The site addressed here on phosphoheptose isomerase poses a largely polar problem. Acidic and basic side chains lie beside a glycine-rich loop, with little hydrocarbon surface between them, so a binder must make up for the water it displaces from charges and exposed backbone. The binder is an antibody Fv. All structures and binding effects described here are computed, and none has been measured.

Target sequence: MKDLVRRQLALSIATMQAVHDSDEIHDTMVEIGRLTADAMRNGKKLLVAGNGGSAADAQHLVAEFVVRLTVNRPALRAIALTTDTSILTATGNDFGYDAVFSRQIEALGQEGDVFLGISTSGNSPNILLGMAEARRLGLTTIGFTGNGGGKMREACDYNVIIPSTTTMNIQESHLALEHIFCMIVERFTFGMDFDKAPQIVSE

Starting Fv: VH: EVQLVQSGAEVKKPGASVKVSCKASGYTYTNNYFHWVRQAPGQGLEWMGRINFNVGSTNYAQKFQGRVTMTRDTSISTAYMELSRLRSDDTAVYYCARRFLRYWGQGTLVTVSS VL: QSVLTQPPSVSEAPRQRVTISCSGSSSNFGEHYLHWYQQLPGKAPKLLIYYNDDRPAGVSDRFSGSKSGTSASLAISGLQSEDEADYYCAAESLATLDIVFGGGTKLTVL

Predicted complex (target, then binder):
């Protein structure tokens, strides 16, 4: 069983190394961070959605925006579309589960907002419908994917495509990049120094 | 509908460079990638590389690494491919293409002759 | 760096069915999308099949694709004289999005 642990960790390391080595991912992260910060400065918000483990990732990312990452700063406007069980169950029952995110985007999305959808396959129907609704309403669309990006490659304005076909390793890299995304957004939004590590104030 | 219009044919000497443009027009949402593909006379298709149009990042086929440069100008929806140190076997029709190579430009003939 | 192998030519009578093969190694088929292109003489290529077996809008249902193991196939039923063309398979890596083309197959309708 120790060999299983080592092999699985080796796969995680290899995936993260490929992300580290990708100038395209880095350039995309900086660009989506900049445009999201511009949205925040204009009174707009971030909407985040995903399924399964990626639904938890959506909540995790939003908590870093709304509460804080490592440094005290004003709250950033973000909503996870994965958490209201009344909305999810009623939409699923009345309109089908494919509509659970697009319905919320219809209700909450405003021109200039940002929608970030998380789908390891890039083909989750409820994320794709969310992307279509977001585009219809004038939101910027961002996809966090793997597996070559799937249909989200065409549906999103920006794509962070993890170079892996393994869901677990894709999700590991998504979470790392979600922390980094929040770091970039807060620094651009509030004019923080990119080169200094933030300090957590006593709490 | 997306339309891709490329720059006109060129004749070059060995050792020179050529820069081909590809302008996108028509109603569409943003697409990430422009691809460049060439075809020598009587030969098959050969992928040269791609550029992420929205962020400017490039990926080149190994054969062209060091000789090809792909750029873009987002203000005029135009992608560029420059091939340097031309040889006679670089004589080909050069295509731009988008969206899983669904939309293709009309092609640009580049002739390299001494 | 993987090579995709297609027969150089195939031929078949009008109204019949033809299959064009595309072969690769396990390294270029297990984690790749397979696409198929038609190229009429003097024209830019046209996408027929993408994602192994999906047909874009406007492409006749006489064209179909399949992928299995280290092989892929384009099938054309009800052959017409207008189907005479070169046909290319292409493999797109899921990891890098890099593309490699097969050598092409010339289809003749007898």
């Amino acid at each position: 069983m120790k060999d299983l642990v080592r092999r699985q960790l080796a796969l995680s390391i290899a995936t993260m190394q490929a992300v580290h080595d990708s100038d395209e991912i880095h350039d995309t992260m900086v660009e989506i961070g900049r445009l999201t910060a511009d949205a925040m400065r204009n009174g707009k918000k971030l909407l985040v959605a995903g399924n399964g483990g990626s639904a938890a990732d959506a909540q995790h990312l939003v908590a870093e925006f709304v509460v804080r990452l490592t440094v005290n700063r004003p709250a950033l406007r973000a909503i996870a579309l994965t958490t209201d069980t009344s909305i999810l169950t009623a939409t699923g029952n009345d309109f089908g589960y494919d509509a659970v995110f697009s319905r919320q985007i219809e209700a909450l999305g405003q021109e200039g907002d940002v929608f970030l959808g998380i789908s390891t396959s890039g083909n989750s129907p409820n994320i794709l419908l969310g992307m279509a609704e977001a585009r219809r309403l004038g939101l910027t669309t961002i996809g966090f994917t793997g597996n070559g990006g799937g249909k989200m490659r065409e549906a999103c304005d920006y794509n962070v495509i993890i170079p892996s076909t393994t869901t677990m390793n894709i999700q590991e890299s998504h979470l790392a990049l979600e922390h980094i995304f929040c770091m970039i957004v807060e620094r651009f939004t509030f004019g923080m120094d990119f080169d200094k590590a933030p300090q957590i104030v006593s709490e | 509908e997306v339309q891709l219009v490329q720059s006109g044919a060129e004749v070059k000497k060995p050792g020179a460079s050529v820069k081909v443009s590809c302008k996108a027009s028509g109603y569409t949402y943003t697409n990430n990638y422009f691809h460049w593909v060439r075809q020598a006379p009587g030969q098959g298709l050969e992928w040269m590389g791609r550029i992420n149009f929205n962020v400017g990042s490039t990926n080149y086929a190994q054969k062209f690494q060091g000789r090809v440069t792909m750029t873009r100008d987002t203000s005029i929806s135009t992608a560029y491919m420059e091939l340097s140190r031309l040889r006679s076997d670089d004589t080909a029709v050069y295509y731009c293409a988008r969206r899983f190579l669904r939309y293709w430009g009309q092609g640009t003939l580049v002739t390299v002759s001494s | 760096q993987s090579v995709l192998t297609q027969p150089p030519s195939v031929s078949e009578a009008p109204r019949q069915r033809v299959t064009i093969s595309c072969s690769g190694s396990s390294s270029n088929f297990g984690e790749h999308y397979l696409h198929w292109y038609q190229q009429l003489p003097g024209k830019a290529p046209k996408l027929l099949i993408y994602y192994n077996d999906d047909r874009p809008a406007g492409v006749s249902d006489r064209f179909s694709g399949s992928k299995s193991g280290t092989s892929a196939s384009l099938a054309i039923s009800g052959l017409q004289s207008e189907d005479e063309a070169d046909y290319y398979c292409a493999a797109e890596s899921l990891a890098t999005l890099d593309i490699v083309f097969g050598g092409g197959t010339k289809l003749t309708v007898l």

Numbering runs sequentially along each chain and follows no antibody scheme. Binder residues are marked heavy or light, and unmarked residues belong to the target. Each variant is built on, and compared with, the template, which is the best design up to that point.

In the starting model, the heavy chain meets the helix bearing E24, D27 and T28, along with R135 and the stretch from R153 to Y158. The light chain covers the loop from N147 to G150, reaches T165 and forms a salt bridge between light E92 and R153.

The first variant is heavy N54R, in CDR-H2, where the asparagine hydrogen-bonds to the D157 backbone and rests against Y158. With this substitution, the template is predicted to be roughly matched as a binder, and it stays in place. The arginine preserves those contacts, lies along D157 and forms a salt bridge with it. An exposed ion pair may gain little more than it costs in lost hydration.

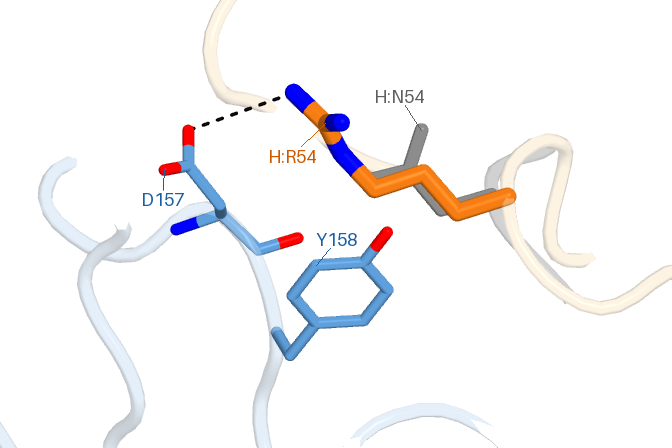
Heavy N54R is shown with D157 and Y158, with the old side chain in gray, the new one in orange and target residues in blue. The close-ups each come from a single predicted structure, whose polar contacts are dashed; only those that persist from model to model count as bonds in the text.

Heavy N54K + heavy S57K + light E31Y alters the same asparagine, a serine that touches E24 and hydrogen-bonds to D27, and a CDR-L1 glutamate that grazes T165. The predicted hold on the target is far looser, and the template stands. The variant cannot be placed reliably, so no contacts explain the loss. Nearby acidic residues are evidently no guarantee that added lysines will help.

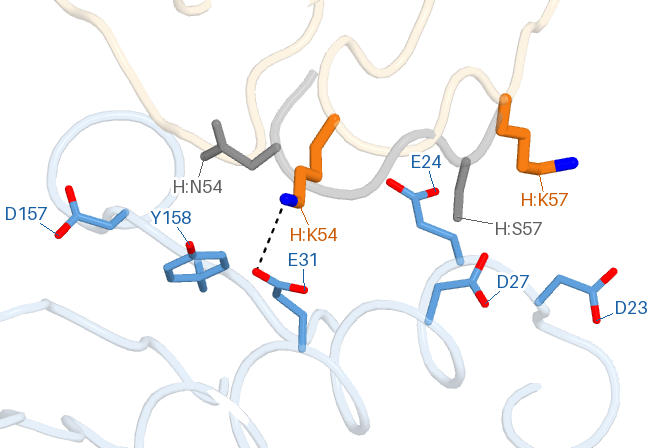
Heavy S57K and heavy N54K are shown with target residues including E24, D27, D157 and Y158.

In heavy N31G + heavy R99K + light L94K, the asparagine being replaced has no stable contact, and the CDR-H3 arginine forms a salt bridge with E154. The CDR-L3 leucine lies against N147 and T165 and bonds backbone to backbone with G148. The computed verdict is improved binding, and this variant becomes the template.

Heavy G31 brushes D157, heavy K99 touches E154 without the salt bridge, and light K94 keeps the G148 bond and T165 contact. Elsewhere, light E31 gains a hydrogen bond to T165 and light D54 a salt bridge with K151, while heavy R50 loses its bridge to E24. Better seating of the light chain may account for the gain, though no single substitution can be credited.

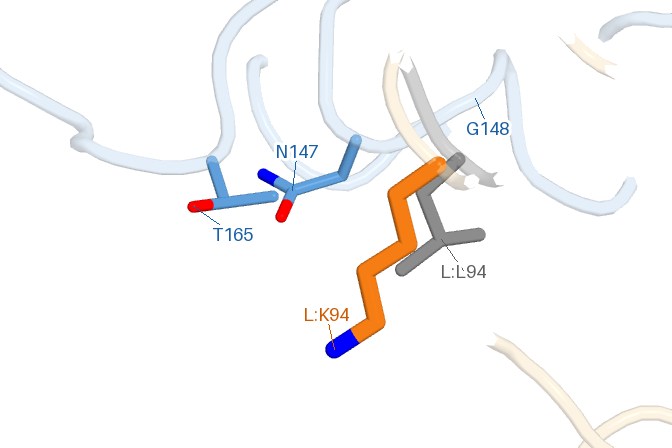
Light L94K is shown with N147, G148 and T165.

Heavy N32E + heavy N52R + heavy V55H replaces, respectively, a residue in faint contact with R153, E154 and C156, a hydrogen-bond partner of E24, and a valine set against D27, T28 and Y158. The variant is modelled as a severely compromised binder and is set aside. No dependable pose emerges. A new carboxylate near E154 or crowding in CDR-H2 could be responsible, but neither can be confirmed.

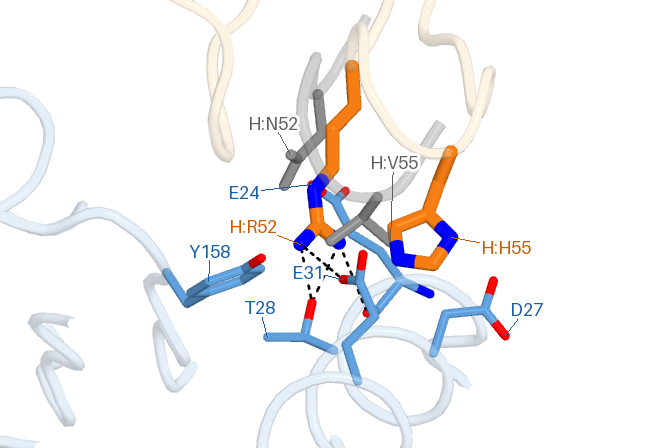
Heavy V55H and heavy N52R are shown with target residues E24, D27, T28, E31 and Y158.

Heavy N32Q + heavy N54R + light A95I revisits the loosely engaged heavy N32 and the asparagine beside D157 and Y158, and changes a CDR-L3 alanine that only just reaches P163. The template is predicted to be outperformed, and all three substitutions are carried forward.

Heavy Q32 lies against N159 and hydrogen-bonds to it, heavy R54 again pairs with D157, and light I95 covers P163 and S164. Heavy V55 gains contact with the target's E31, while light L97 leaves R153. Because heavy N54R was neutral alone, the longer amide, the larger nonpolar side chain or the combination probably supplies the benefit.

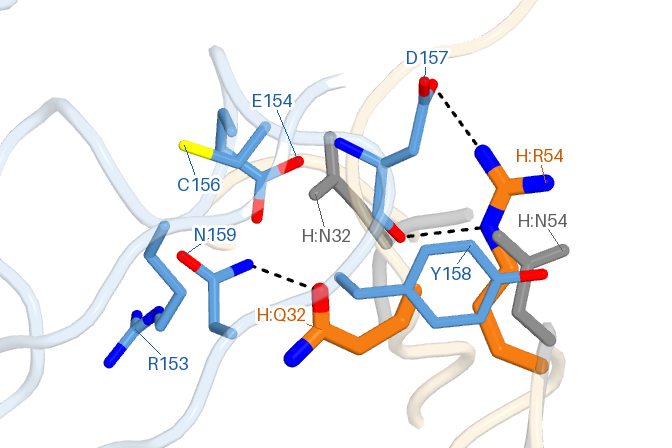
Heavy N32Q and heavy N54R are shown with target residues including D157, Y158 and N159.

Next comes heavy Y33I + heavy K99R + light Y51N. Heavy Y33 hydrogen-bonds to E24 and leans on E24 and R153, and heavy K99 touches E154. Light Y51, in CDR-L2, covers G150 and K151 and bonds to the G150 backbone. The expected effect is a looser hold, so the template is kept.

Heavy I33 scarcely reaches E24, light N51 has no lasting contact, and heavy R99 simply touches E154. Heavy R50 regains its E24 salt bridge, but heavy T30 and heavy G31 lose backbone-directed bonds to E154 and C156. Stripping contact surface from both chains is a plausible cause.

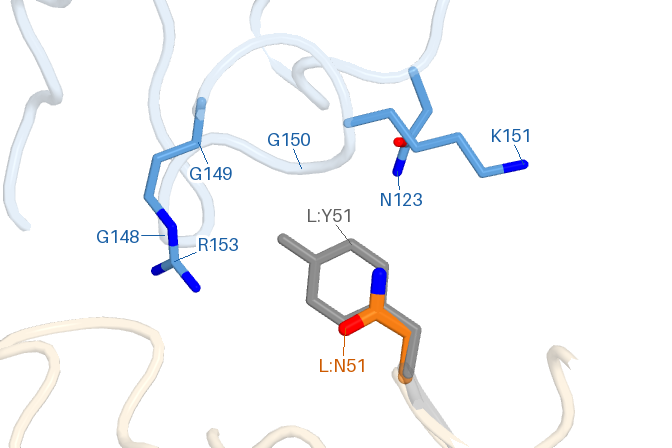
Light Y51N is shown with target residues including G150 and K151.

In heavy T30I + heavy N52A + light L97V, the outgoing threonine touches R135 and A155 and hydrogen-bonds to the E154 backbone, the asparagine bonds to E24, and the leucine rests on G148. The predicted verdict is reduced binding, and the variant is dropped.

Heavy I30 disengages, heavy A52 touches E24 without bonding, and light V97 still meets G148. Heavy Y29 moves onto C156 and D157, while the bonds from heavy G31 to C156 and heavy S57 to D27 disappear. Removing polar anchors probably unsettles the heavy-chain loops.

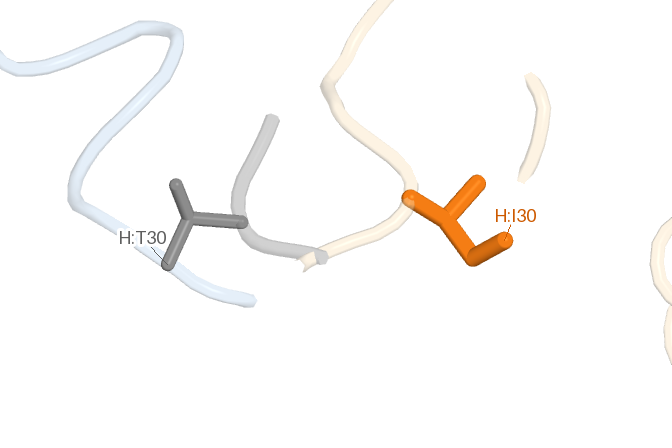
Heavy T30I is shown with the old binder laid onto the new pose, with no target residue close enough to be drawn.

Heavy Y29F + heavy V55P + heavy F100G changes a tyrosine that skims R135 and D157, a valine against the target's D27 and E31, and a phenylalanine lying on R153 and E154. The variant is computed to be a compromised binder, leaving the template unchanged.

Heavy F29 makes no persistent contact, heavy P55 retains only D27, and heavy G100 offers just a backbone hydrogen bond to E154. Losing the ring that covered the aliphatic parts of R153 and E154 is a likely cost, although proline may also constrain CDR-H2.

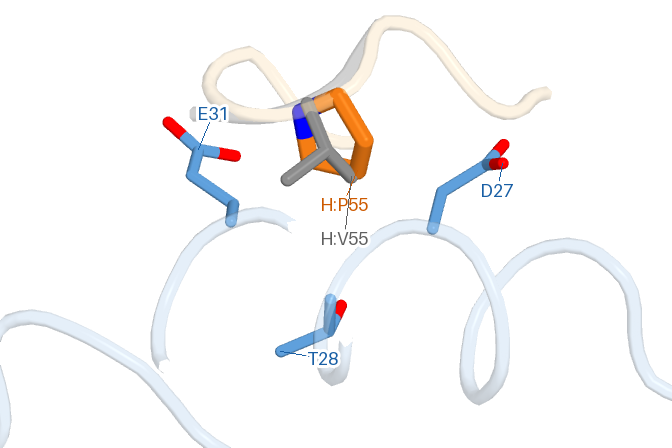
Heavy V55P is shown with target residues D27, T28 and E31.

Light Y51I replaces the tyrosine that covers G150 and K151 and hydrogen-bonds to the G150 backbone. The template is expected to be outperformed, and this variant takes its place. Isoleucine keeps the surface contact without the hydrogen bond. Light Y33 now bonds to the G150 backbone and touches G148, heavy N52 settles against E24, and heavy V55 leaves the target's E31. A compact nonpolar group seems to suit this spot, perhaps by letting the neighboring loop approach, whereas the polar asparagine tried earlier made no stable contact.

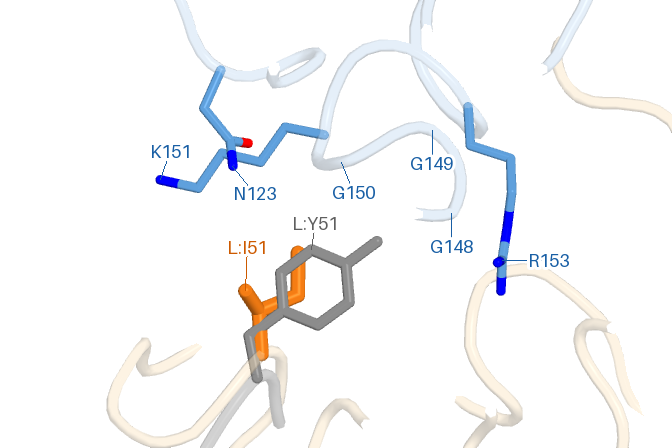
Light Y51I is shown with target residues including G148, G150 and K151.

Heavy K99Y exchanges the lysine that rests against E154. The modelled hold is neither appreciably tighter nor looser, and the lysine is retained. Tyrosine makes the same contact, suggesting that positive charge matters little here despite the adjacent carboxylate.

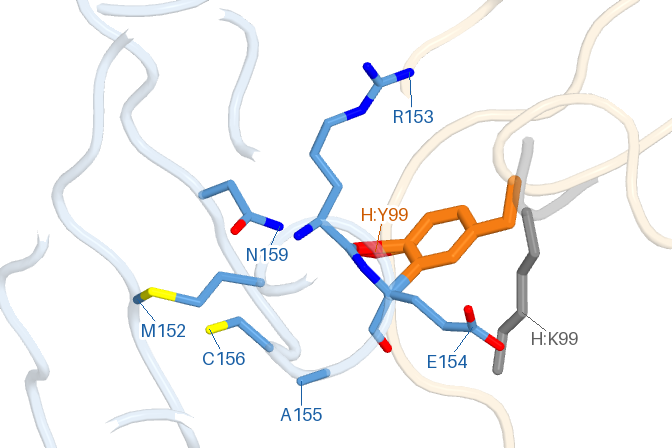
Heavy K99Y is shown with target residues including R153, E154 and A155.

Heavy R50K + heavy N52H + light K94Y alters an arginine in marginal contact with E24, the asparagine bonded to E24, and a lysine that touches N147 and T165 and shares a backbone bond with G148. The computed verdict is greatly reduced binding, and the template stands.

Light Y94 preserves the lysine's contacts, but heavy K50 disengages and heavy H52 touches E24 without a hydrogen bond. The pose shifts, and heavy Q32 loses N159. New salt bridges, from heavy R54 to the target's E31 and heavy R102 to E154, apparently fail to compensate.

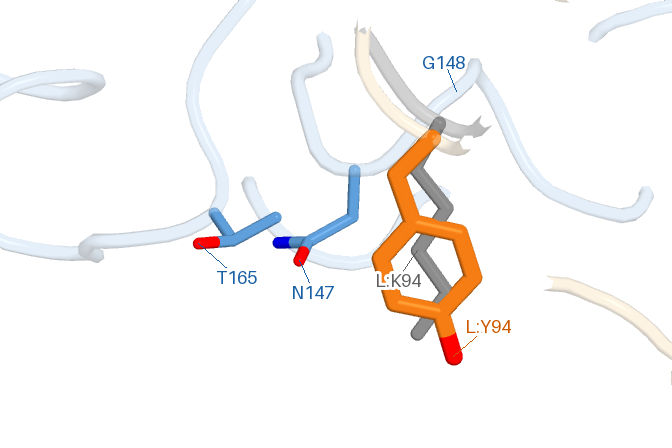
Light K94Y is shown with N147, G148 and T165.

In heavy K99L + light Y33V + light I51L, the original lysine touches E154, the tyrosine rests on G148 and bonds to the backbone of N147 and G150, and the isoleucine covers G150 and K151. The variant is predicted to be about equivalent to the template and is not adopted.

Both leucines reproduce their predecessors' contacts, whereas light V33 makes none that persists. Heavy R102 and light Y50 form new polar links to E154. Either these offset the loss, or the bonds from light Y33 contribute less than their appearance suggests.

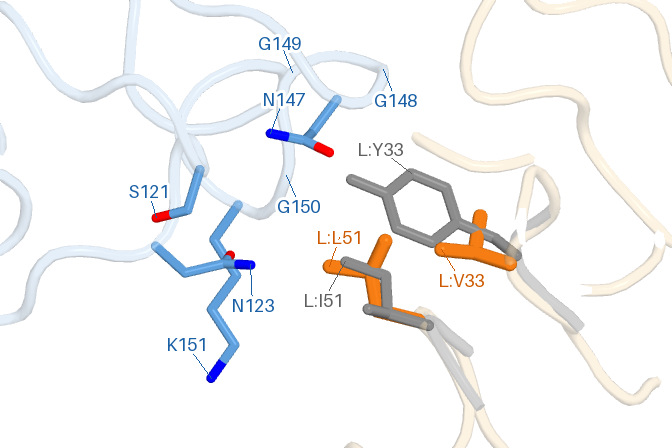
Light I51L and light Y33V are shown with target residues including N147, G148, G150 and K151.

Heavy N52Y replaces the asparagine that sits against E24 and hydrogen-bonds to it. The template is predicted to remain the better binder and is kept. Tyrosine touches E24 without bonding, and heavy Q32 loses its hold on N159, although heavy R50 and heavy S57 engage E24 and heavy R102 pairs with E154. This isolated substitution suggests that the position needs a small hydrogen-bonding side chain, consistent with the losing variants that carried alanine, histidine or arginine there.

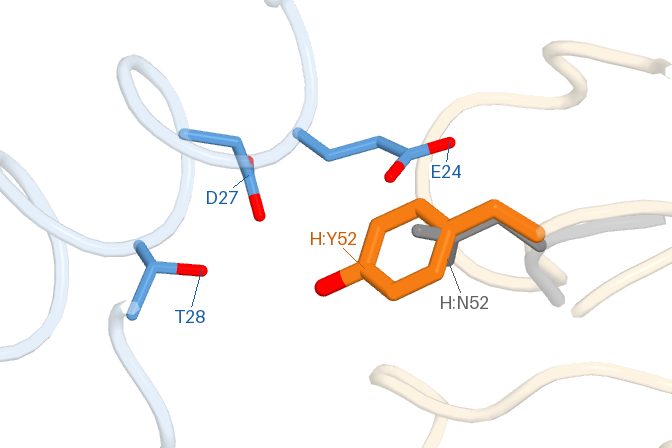
Heavy N52Y is shown with E24, D27 and T28, with the old binder laid onto the new pose.

Heavy T30S + heavy F100V + light L97F changes the threonine that touches R135 and bonds to the E154 backbone, the ring over R153 and E154, and the leucine on G148. The predicted hold is looser, and the variant is discarded.

Heavy S30 keeps the hydrogen bond but loses R135. Heavy V100 touches R153 and bonds to E154 through its backbone, light F97 extends to I161, and heavy Y33 no longer lies against E24. Thinner heavy-chain packing may outweigh the added light-chain surface.

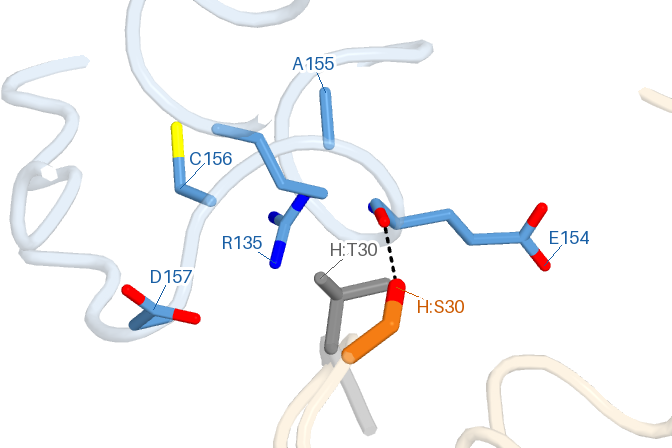
Heavy T30S is shown with target residues including R135 and E154.

Heavy R54M + light Y33I + light K94Y replaces the arginine engaged with D157 and Y158, the tyrosine bonded to the backbone of N147 and G150, and the lysine that meets N147, G148 and T165. The modelled verdict is reduced binding, so the template holds.

Heavy M54 retains only Y158, light I33 merely skims N147 and G148, and light Y94 loses the G148 backbone bond. A hydrogen bond from heavy Q32 to N159 also goes. The combined loss of polar contacts is the probable cause, with no one substitution isolated.

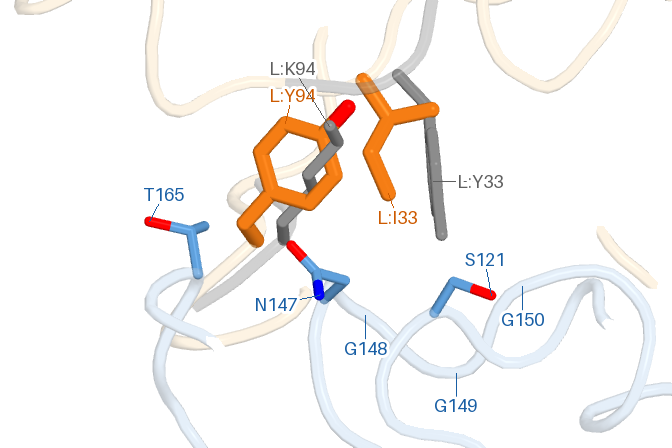
Light K94Y and light Y33I are shown with target residues including N147, G148, G150 and T165.

The best design overall carries heavy N31G + heavy N32Q + heavy N54R + heavy R99K + light Y51I + light L94K + light A95I. It is predicted to bind far better than the starting Fv, and its interface is modelled with confidence.

Final Fv: VH: EVQLVQSGAEVKKPGASVKVSCKASGYTYTGQYFHWVRQAPGQGLEWMGRINFRVGSTNYAQKFQGRVTMTRDTSISTAYMELSRLRSDDTAVYYCARKFLRYWGQGTLVTVSS VL: QSVLTQPPSVSEAPRQRVTISCSGSSSNFGEHYLHWYQQLPGKAPKLLIYINDDRPAGVSDRFSGSKSGTSASLAISGLQSEDEADYYCAAESKITLDIVFGGGTKLTVL

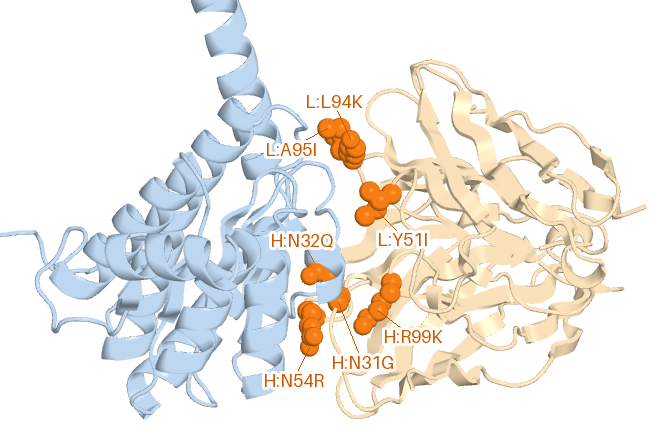
The final complex is shown with the target in pale blue, the binder in pale orange and side chains that differ from the start as orange spheres.

Against this target, the predictions favor well-placed hydrogen bonds supported by close packing. The clearest preferences are a small amide at heavy 52 for E24 and an aliphatic side chain at light 51 over G150 and K151. Evidence from combined substitutions also favors aromatic rings at heavy 33 and heavy 100 around E24, R153 and E154, threonine at heavy 30, glutamine at heavy 32 for N159, and isoleucine at light 95 against P163. Asparagine or arginine at heavy 54 can bond to the D157 backbone, while heavy 99 accepts charged, aromatic or aliphatic residues.

The best model also keeps backbone bonds from heavy G31 to C156 and light K94 to G148, and salt bridges from light D54 to K151 and light E92 to R153, though their individual worth is untested. The predictions disfavor bulk at heavy 52, variants that shrink the heavy-chain rings, and adding charge to CDR-H2 merely because the target is acidic there, since new salt bridges repeatedly appear without any computed gain in binding.